Biochemist: The target is a DUF5678 domain-containing protein from Nitrososphaeria: MNPQMFMDFELDKLRELKDNYKWLYSNYEVFKRNYKNQFIAIKDEVHLDNDIDLERLLQRLKQNNFNGPIAIEYIYG

The starting minibinder is: DEDEEKEETLEEMKELLLEILKRVIRVFFASKGKTGDVEEVIEDLRKEIEEANLDELFRRFKKILKKLRDEGIFYVFSYID

The predicted pose of the binder on its target:
């Protein structure tokens, strides 16, 4: 409705997503050791799920109807 | 209502959008098995985003998210219509 309020709402979501990625990268060595060559999903300092196939992972995340942004990253082996 | 705060908010939005797009593009390339240079794509986006005013950023942001949604990557942004 108000463009300024819309931008503030989107900014909050982007900030949350950034925090999820920040936590993921603080723990990247653990993920690298355990989930190499997989996609991993992170939200609120929780490892939600992982899969070698991105579409399969996304389908399961959709089924759970998580509120808010989920950080998805590929773990290089 | 301070114009400086709006400009700082716009700057933060640009930085966050670029950081997020970099991550999303990396995931997309990985899902396709591509080894292309993600940095060239990101640099082009960076230039477009840095030069955008608020209206352009809003319009471009919605376009980019729609494209990523159509490619199947969008669930990381479950808050977007």
């Amino acid at each position: 409705m108000n463009p300024q309020m819309f931008m503030d709402f989107e900014l909050d979501k982007l900030r949350e997503l950034k925090d999820n990625y920040k936590w993921l990268y603080s723990n990247y060595e653990v993920f690298k050791r355990n989930y190499k060559n997989q996609f991993i999903a992170i939200k609120d300092e929780v490892h939600l799920d992982n899969d070698i196939d991105l579409e399969r992972l996304l389908q399961r995340l959709k089924q759970n109807n998580f509120n808010g942004p989920i950080a998805i990253e590929y773990i290089y082996g | 209502d301070e114009d400086e705060e709006k400009e700082e908010t716009l700057e933060e939005m640009k930085e966050l959008l670029l950081e997020i797009l970099k991550r999303v593009i990396r995931v997309f390339f990985a899902s396709k098995g591509k080894t292309g240079d993600v940095e060239e794509v990101i640099e082009d986006l960076r230039k477009e985003i840095e030069e955008a005013n608020l209206d352009e950023l809003f319009r471009r942001f919605k376009k980019i998210l729609k494209k990523l949604r159509d490619e199947g990557i969008f669930y990381v942004f479950s808050y977007i219509d």

Structural biologist: All the structures and binding effects here are computed, and none is measured.

Biochemist: The first trial changes the binder with K6->D and R26->K. What happens?

Structural biologist: Predicted affinity is about the same, so the starting design remains the reference. Binder position 6 grazes target Q4 either way, with the aspartate also brushing M7, and position 26 only skims target Y76. Both seem peripheral.

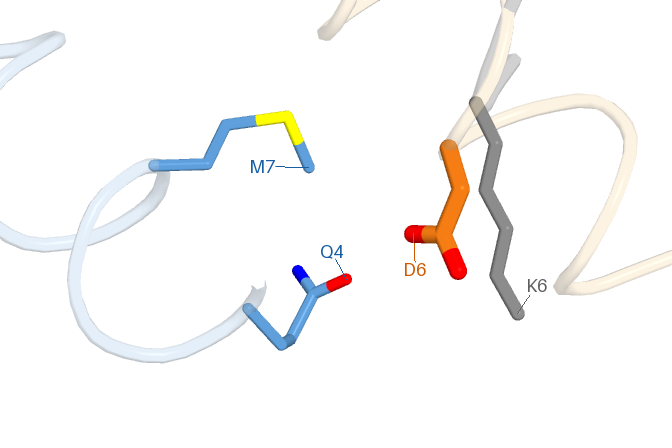
The binder's K6->D near target Q4 and M7, with the old side chain gray, the new one orange and target residues blue. Each close-up shows one of several predicted models, with close polar atoms joined by dashes; the description keeps to bonds found in a majority of the models.

Biochemist: What about R23->I, V27->M and L54->V?

Structural biologist: They are predicted to weaken binding, and the complex cannot be placed reliably. In the reference, binder R23 lies against target Y21 and Y25 and hydrogen-bonds to Y25, which an isoleucine side chain cannot do. Binder V27 nestles among target F39, L54, I72 and E73, while the binder's own L54 meets target M7. Disturbing any of these could be responsible.

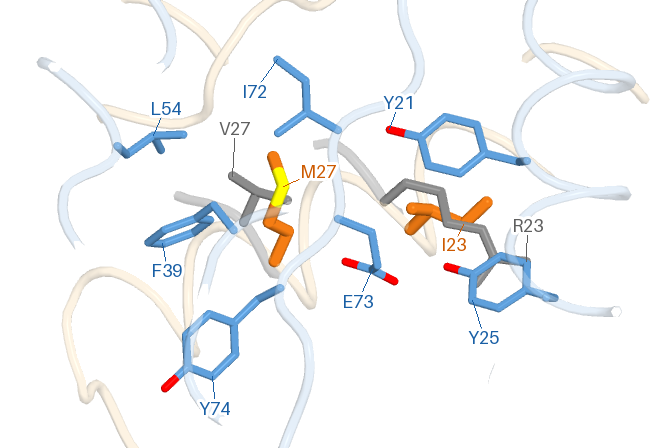
V27->M and R23->I, with target Y21, Y25, F39, L54 and I72.

Biochemist: And L54->Q with F58->Y, in the binder's third helix?

Structural biologist: The computed ranking hardly moves. Binder Q54 keeps the contact with target M7 and hydrogen-bonds to Q4. The tyrosine at 58 retains target F6 and adds P3. The extra contacts bring no clear gain, and neither change is kept.

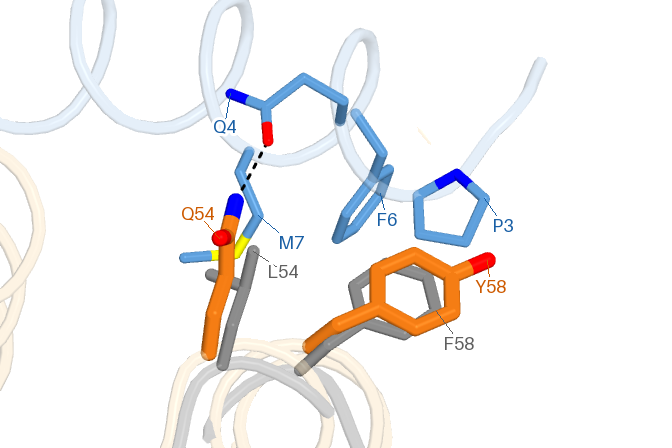
L54->Q and F58->Y beside target P3, Q4, F6 and M7.

Biochemist: How do V27->S, A30->I and F58->V fare?

Structural biologist: They come out level in the prediction. Of valine's target partners, the small, polar serine at 27 keeps only F39. Binder I30 reaches beyond target F39 and Y74 to Y76, and V58 touches target P3 and M7 as well as F6. Losses and gains may cancel.

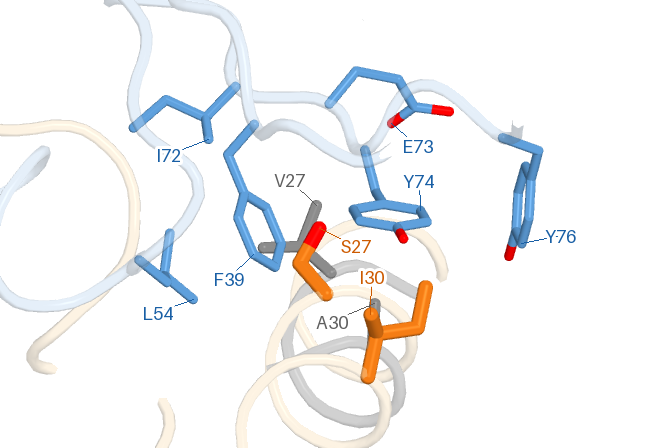
V27->S and A30->I, with target F39, L54, I72, Y74 and Y76.

Biochemist: Next are E12->R, R23->N and Y75->H.

Structural biologist: Predicted affinity is far lower, with no dependable binding geometry. Binder E12 forms a salt bridge with target R15, so arginine there would bring like charges together. Asparagine at 23 may be too short to span the target tyrosines, and histidine may not reproduce binder Y75's packing and hydrogen bond with target K62. These explanations can't be separated.

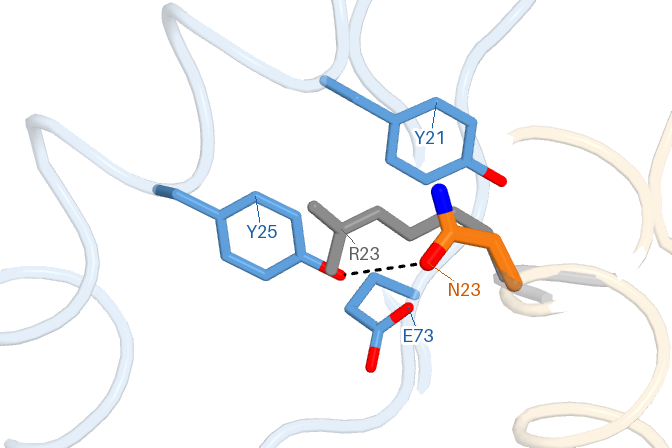
R23->N near target Y21, Y25 and E73.

Biochemist: What do L16->F, R23->L and R26->F do?

Structural biologist: This set also ranks far worse, and the model finds no convincing arrangement. Binder L16 ordinarily rests against target L14, R15 and K18, where a rigid ring may fit poorly. Leucine at 23 also cannot hydrogen-bond to target Y25. All three trials replacing that arginine have lost ground, though each included other changes.

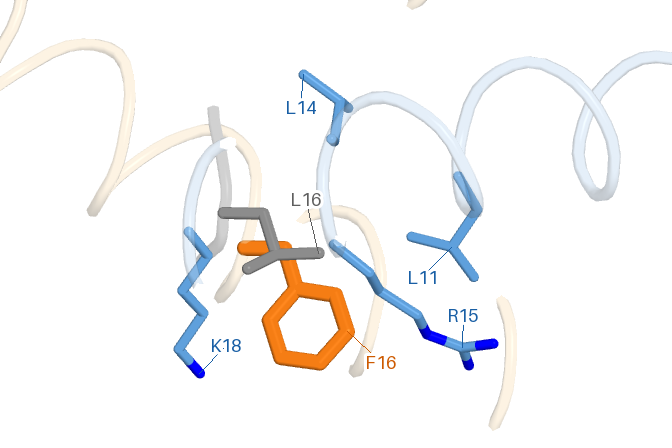
L16->F beside target L11, L14, R15 and K18.

Biochemist: Suppose L16->F comes with L17->I and E19->R.

Structural biologist: That is computed to be unfavorable, and the binder's placement is again uncertain. In the reference, binder L17 and E19 only brush target L14 and K18, respectively. Arginine at 19 could repel that lysine, or the ring at 16 could be the difficulty.

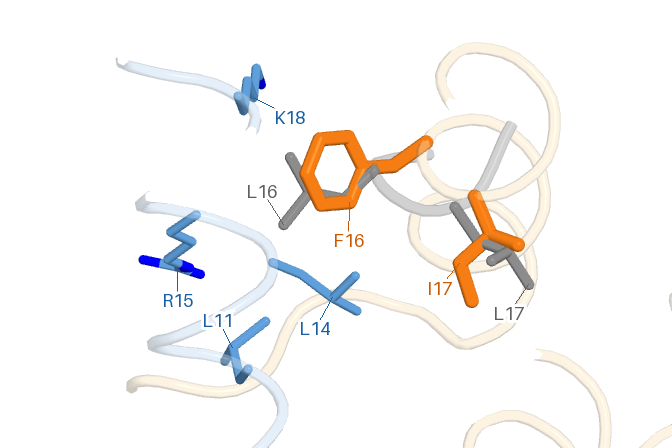
L16->F and L17->I, with target L11, L14, R15 and K18.

Biochemist: And L16->F with L17->V?

Structural biologist: Predicted binding is essentially unchanged, so the reference stays. The binder shifts: its F16 meets target L14, L17 and K18, and its V17 settles against target L14. Binder E12 loses its salt bridge to target R15, while binder R23 gains one to E73. Perhaps the smaller neighbor lets the helix move to accommodate the ring.

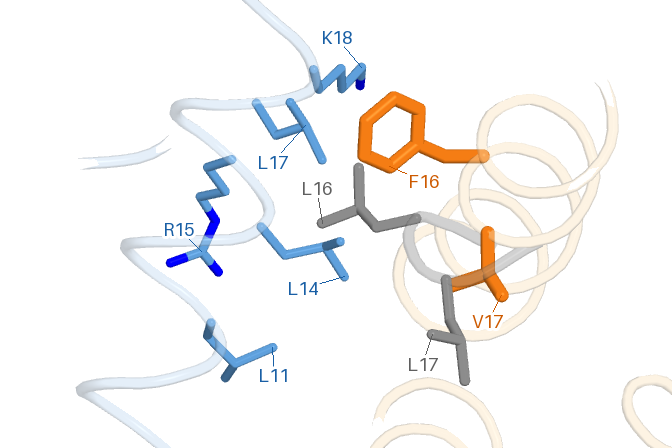
L16->F and L17->V near target L14, R15, L17 and K18.

Biochemist: What if L16->F is paired with F61->W?

Structural biologist: The pair comes out behind in the prediction. Binder F16 holds on to only target K18, losing L14 and R15. Binder W61 now lies against target L14, whereas the old phenylalanine just skimmed E10. Two enlarged side chains may be competing for room around L14.

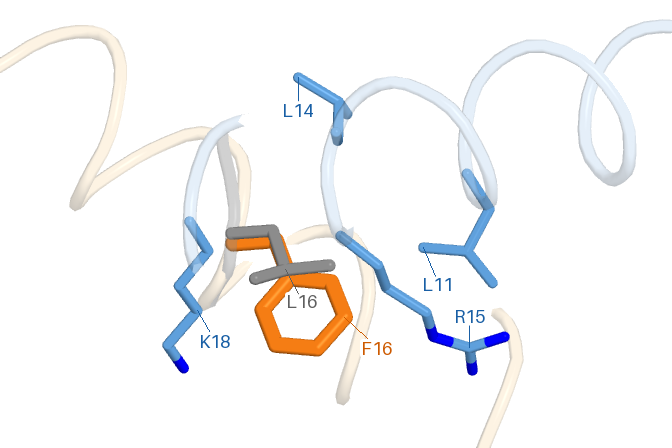
L16->F with target L11, L14, R15 and K18.

Biochemist: How about R26->D and F61->L?

Structural biologist: Their computed effect is neutral. Binder position 26 still only grazes target Y76, even with its charge reversed. Leucine at 61 sits against target F6 and E10, but binder M13 loses target L11. Neither change is carried forward.

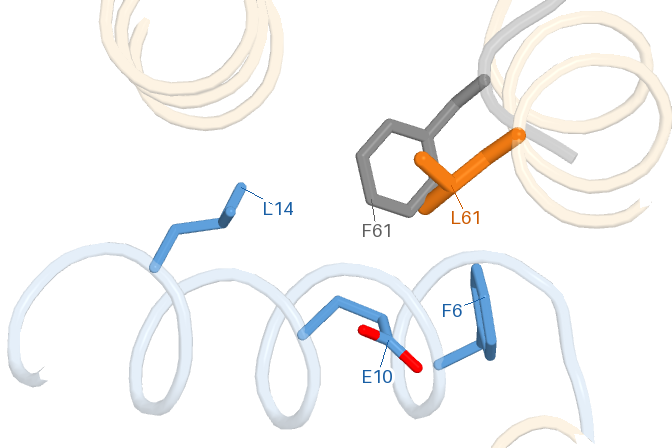
F61->L beside target F6, E10 and L14.

Biochemist: Now take F58->Y with L65->K.

Structural biologist: These are predicted to strengthen binding, and the design becomes the reference. Binder Y58 keeps target F6, adds P3 and hydrogen-bonds to the backbone of M1. Binder I20 also gains target L14, and F61 gains F6. Position 65 has no lasting target contact, so tyrosine's added hydroxyl is an appealing explanation. Still, the same tyrosine was neutral alongside L54->Q, and the lysine could contribute indirectly.

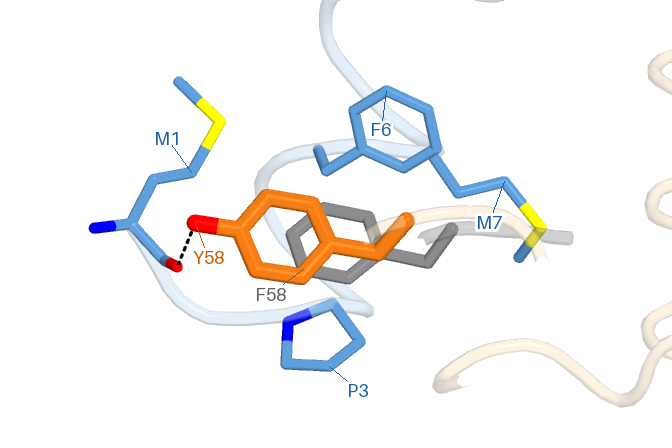
F58->Y with target M1, P3, F6 and M7.

Biochemist: On that reference, what comes of L16->F and T35->S?

Structural biologist: Predicted affinity drops sharply. Binder F16 touches target L11 in addition to L14, R15 and K18, and neither residue at 35 engages the target steadily, so the contacts don't explain the drop. Phenylalanine at 16 has now appeared in several losing designs and one neutral one, which suggests leucine is safer.

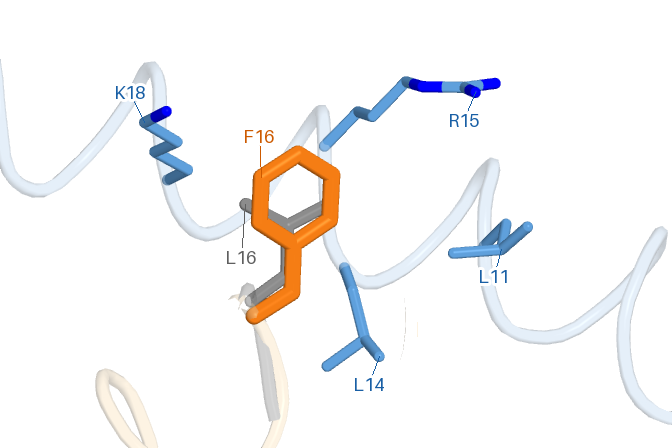
L16->F among target L11, L14, R15 and K18.

Biochemist: What about R23->K, A30->I and T35->E?

Structural biologist: Together they come out ahead in the prediction and give the new reference. Binder K23 preserves arginine's packing on target Y21 and Y25 and its hydrogen bond to Y25, plausibly because it too has a long carbon stem and a charged tip. Binder I30 adds target Y76 to F39 and Y74. Binder E35 rests against Y76 and hydrogen-bonds to it, where threonine made no steady contact. Engaging Y76 may explain the gain, though I30 also reached it in an earlier, neutral trial.

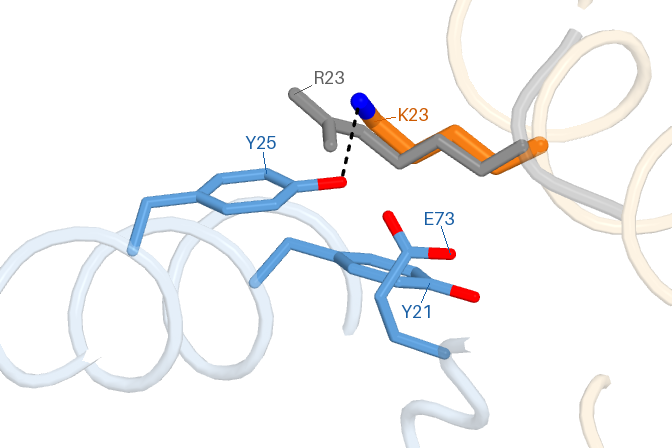
R23->K beside target Y21, Y25 and E73.

Biochemist: Then T9->K, R60->L and Y75->F?

Structural biologist: The combination is computed to be favorable, and all three are carried forward. Binder T9 merely brushed target L11; lysine stretches along M7 and L11 and forms a salt bridge with D8. Binder F75 adds target L58 and L61 to the tyrosine's contact with K62, perhaps because a ring without a hydroxyl suits those leucines. Position 60 stays off the interface. Positions 9 and 75 are the likelier contributors, but their shares are unknown.

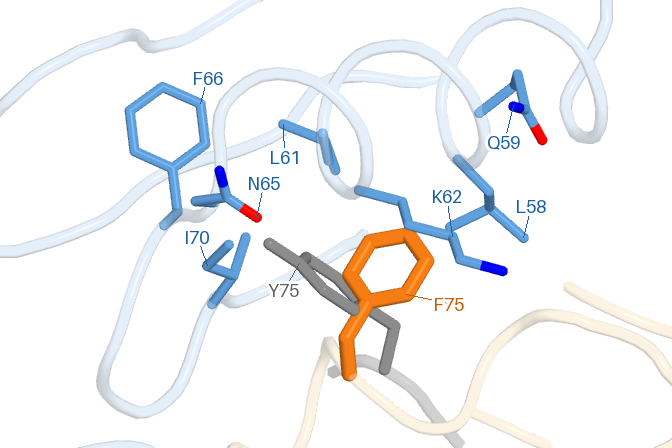
Y75->F with target L58, L61 and K62.

Biochemist: What happens with L10->F, F61->M and V76->I?

Structural biologist: The prediction shows no real difference. Binder F10 leans on target M7, and M61 keeps target F6 and E10. Binder I76 sits more firmly against target I70 and I72, with a hydrogen bond between its backbone and that of I70. However, binder M13 loses target L14 and Y79 loses E10, possibly offsetting those gains. The reference stands.

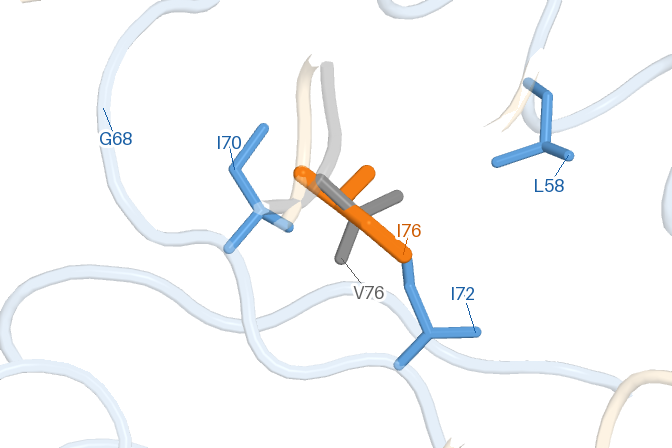
V76->I near target L58, G68, I70 and I72.

Biochemist: And L45->Y, K47->R and I80->N?

Structural biologist: They rank about even with the reference. None of these binder positions touches the target consistently, before or after. Elsewhere, binder F75 gains a backbone hydrogen bond with target I70, while Y58 loses its bond to target M1.

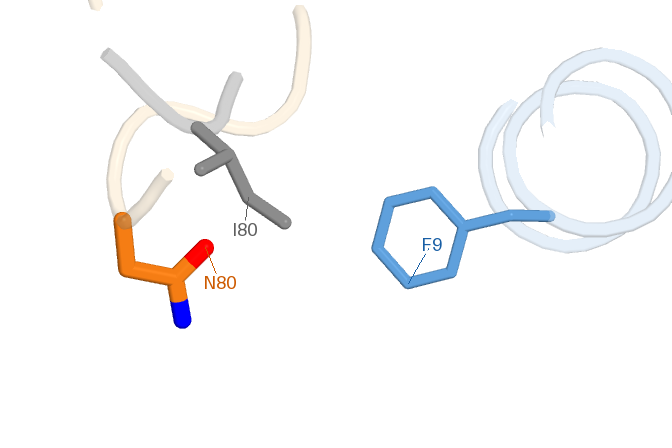
I80->N with target F9.

Biochemist: What if L45->Y and I80->N come with D81->N?

Structural biologist: Again, predicted affinity holds steady. The binder's two terminal asparagines only graze target N67, and position 45 remains out of contact. Binder L17 and Y79 lose target L14 and E10, respectively, without evident cost.

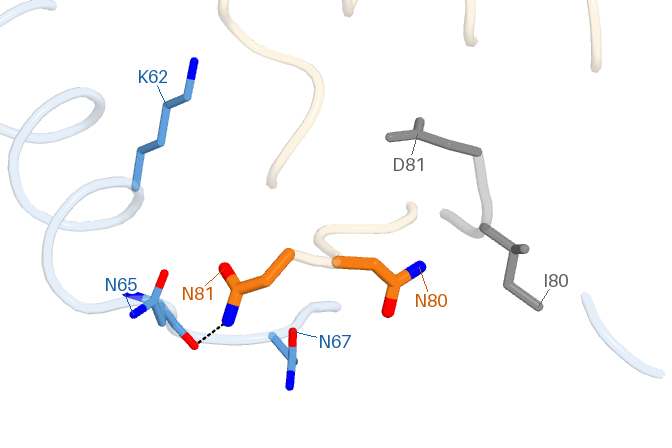
I80->N and D81->N near target K62, N65 and N67, with the old binder laid onto the new pose.

Biochemist: How do E5->I, K63->R and I80->N compare?

Structural biologist: They leave computed binding much as it was. Neither the old nor the new side chains make sustained contact with the target, which probably explains the indifference. They aren't kept.

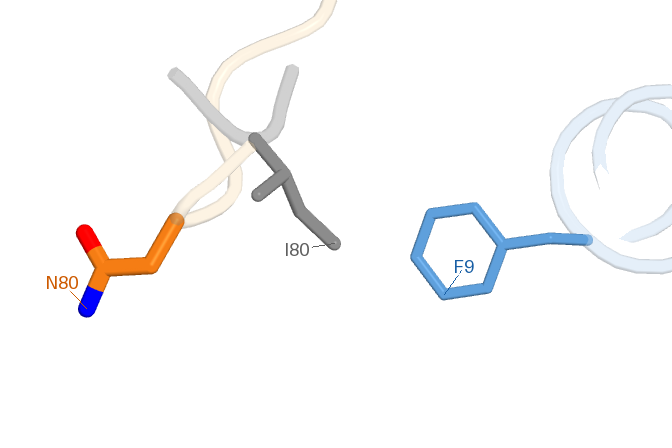
I80->N shown with target F9.

Biochemist: Which design is best overall?

Structural biologist: The one carrying T9->K, R23->K, A30->I, T35->E, F58->Y, R60->L, L65->K and Y75->F. It ranks far better than the start, and its predicted interface is confident.

Its sequence is: DEDEEKEEKLEEMKELLLEILKKVIRVFFISKGKEGDVEEVIEDLRKEIEEANLDELYRLFKKIKKKLRDEGIFFVFSYID

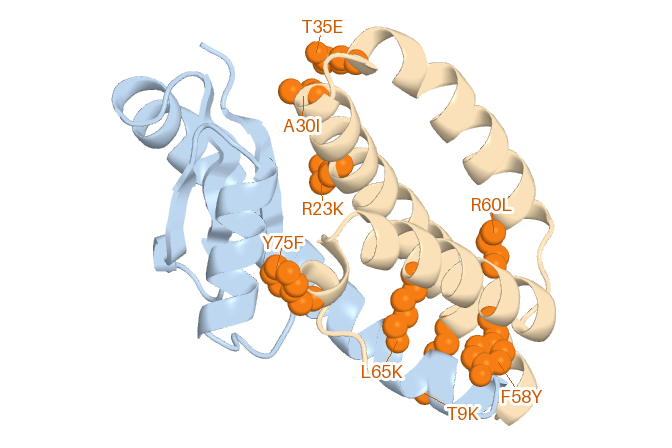
The whole final complex, with the target pale blue, the binder pale orange and side chains that differ from the start as orange spheres.

Biochemist: So what does this target want from a binder?

Structural biologist: The predictions favor a hydrophobic strip along the binder's first helix, edged with polar partners. Binder M13, L16, L17 and I20 gather around target L14, while binder K9 and E12 supply opposite charges to target D8 and R15. Position 23 appears to need a long, positively charged side chain that lies against target Y21 and Y25 and hydrogen-bonds to Y25. Further along, binder V27 and I30 provide branched hydrocarbon against target F39, and binder E35 offers a hydrogen-bond acceptor to target Y76.

On the other helices, the best design places binder L54, Y58 and F61 against the target's N-terminal region around F6 and M7, although these positions tolerate alternatives. Binder F75 sets a nonpolar ring against target L58 and L61.

The predictions argue against phenylalanine at binder position 16, against shorter, uncharged residues at 23, and more tentatively against a positive charge at 12, facing target R15. Changes confined to positions away from the interface offer little. Since every trial combines changes, these preferences are inferences about individual residues.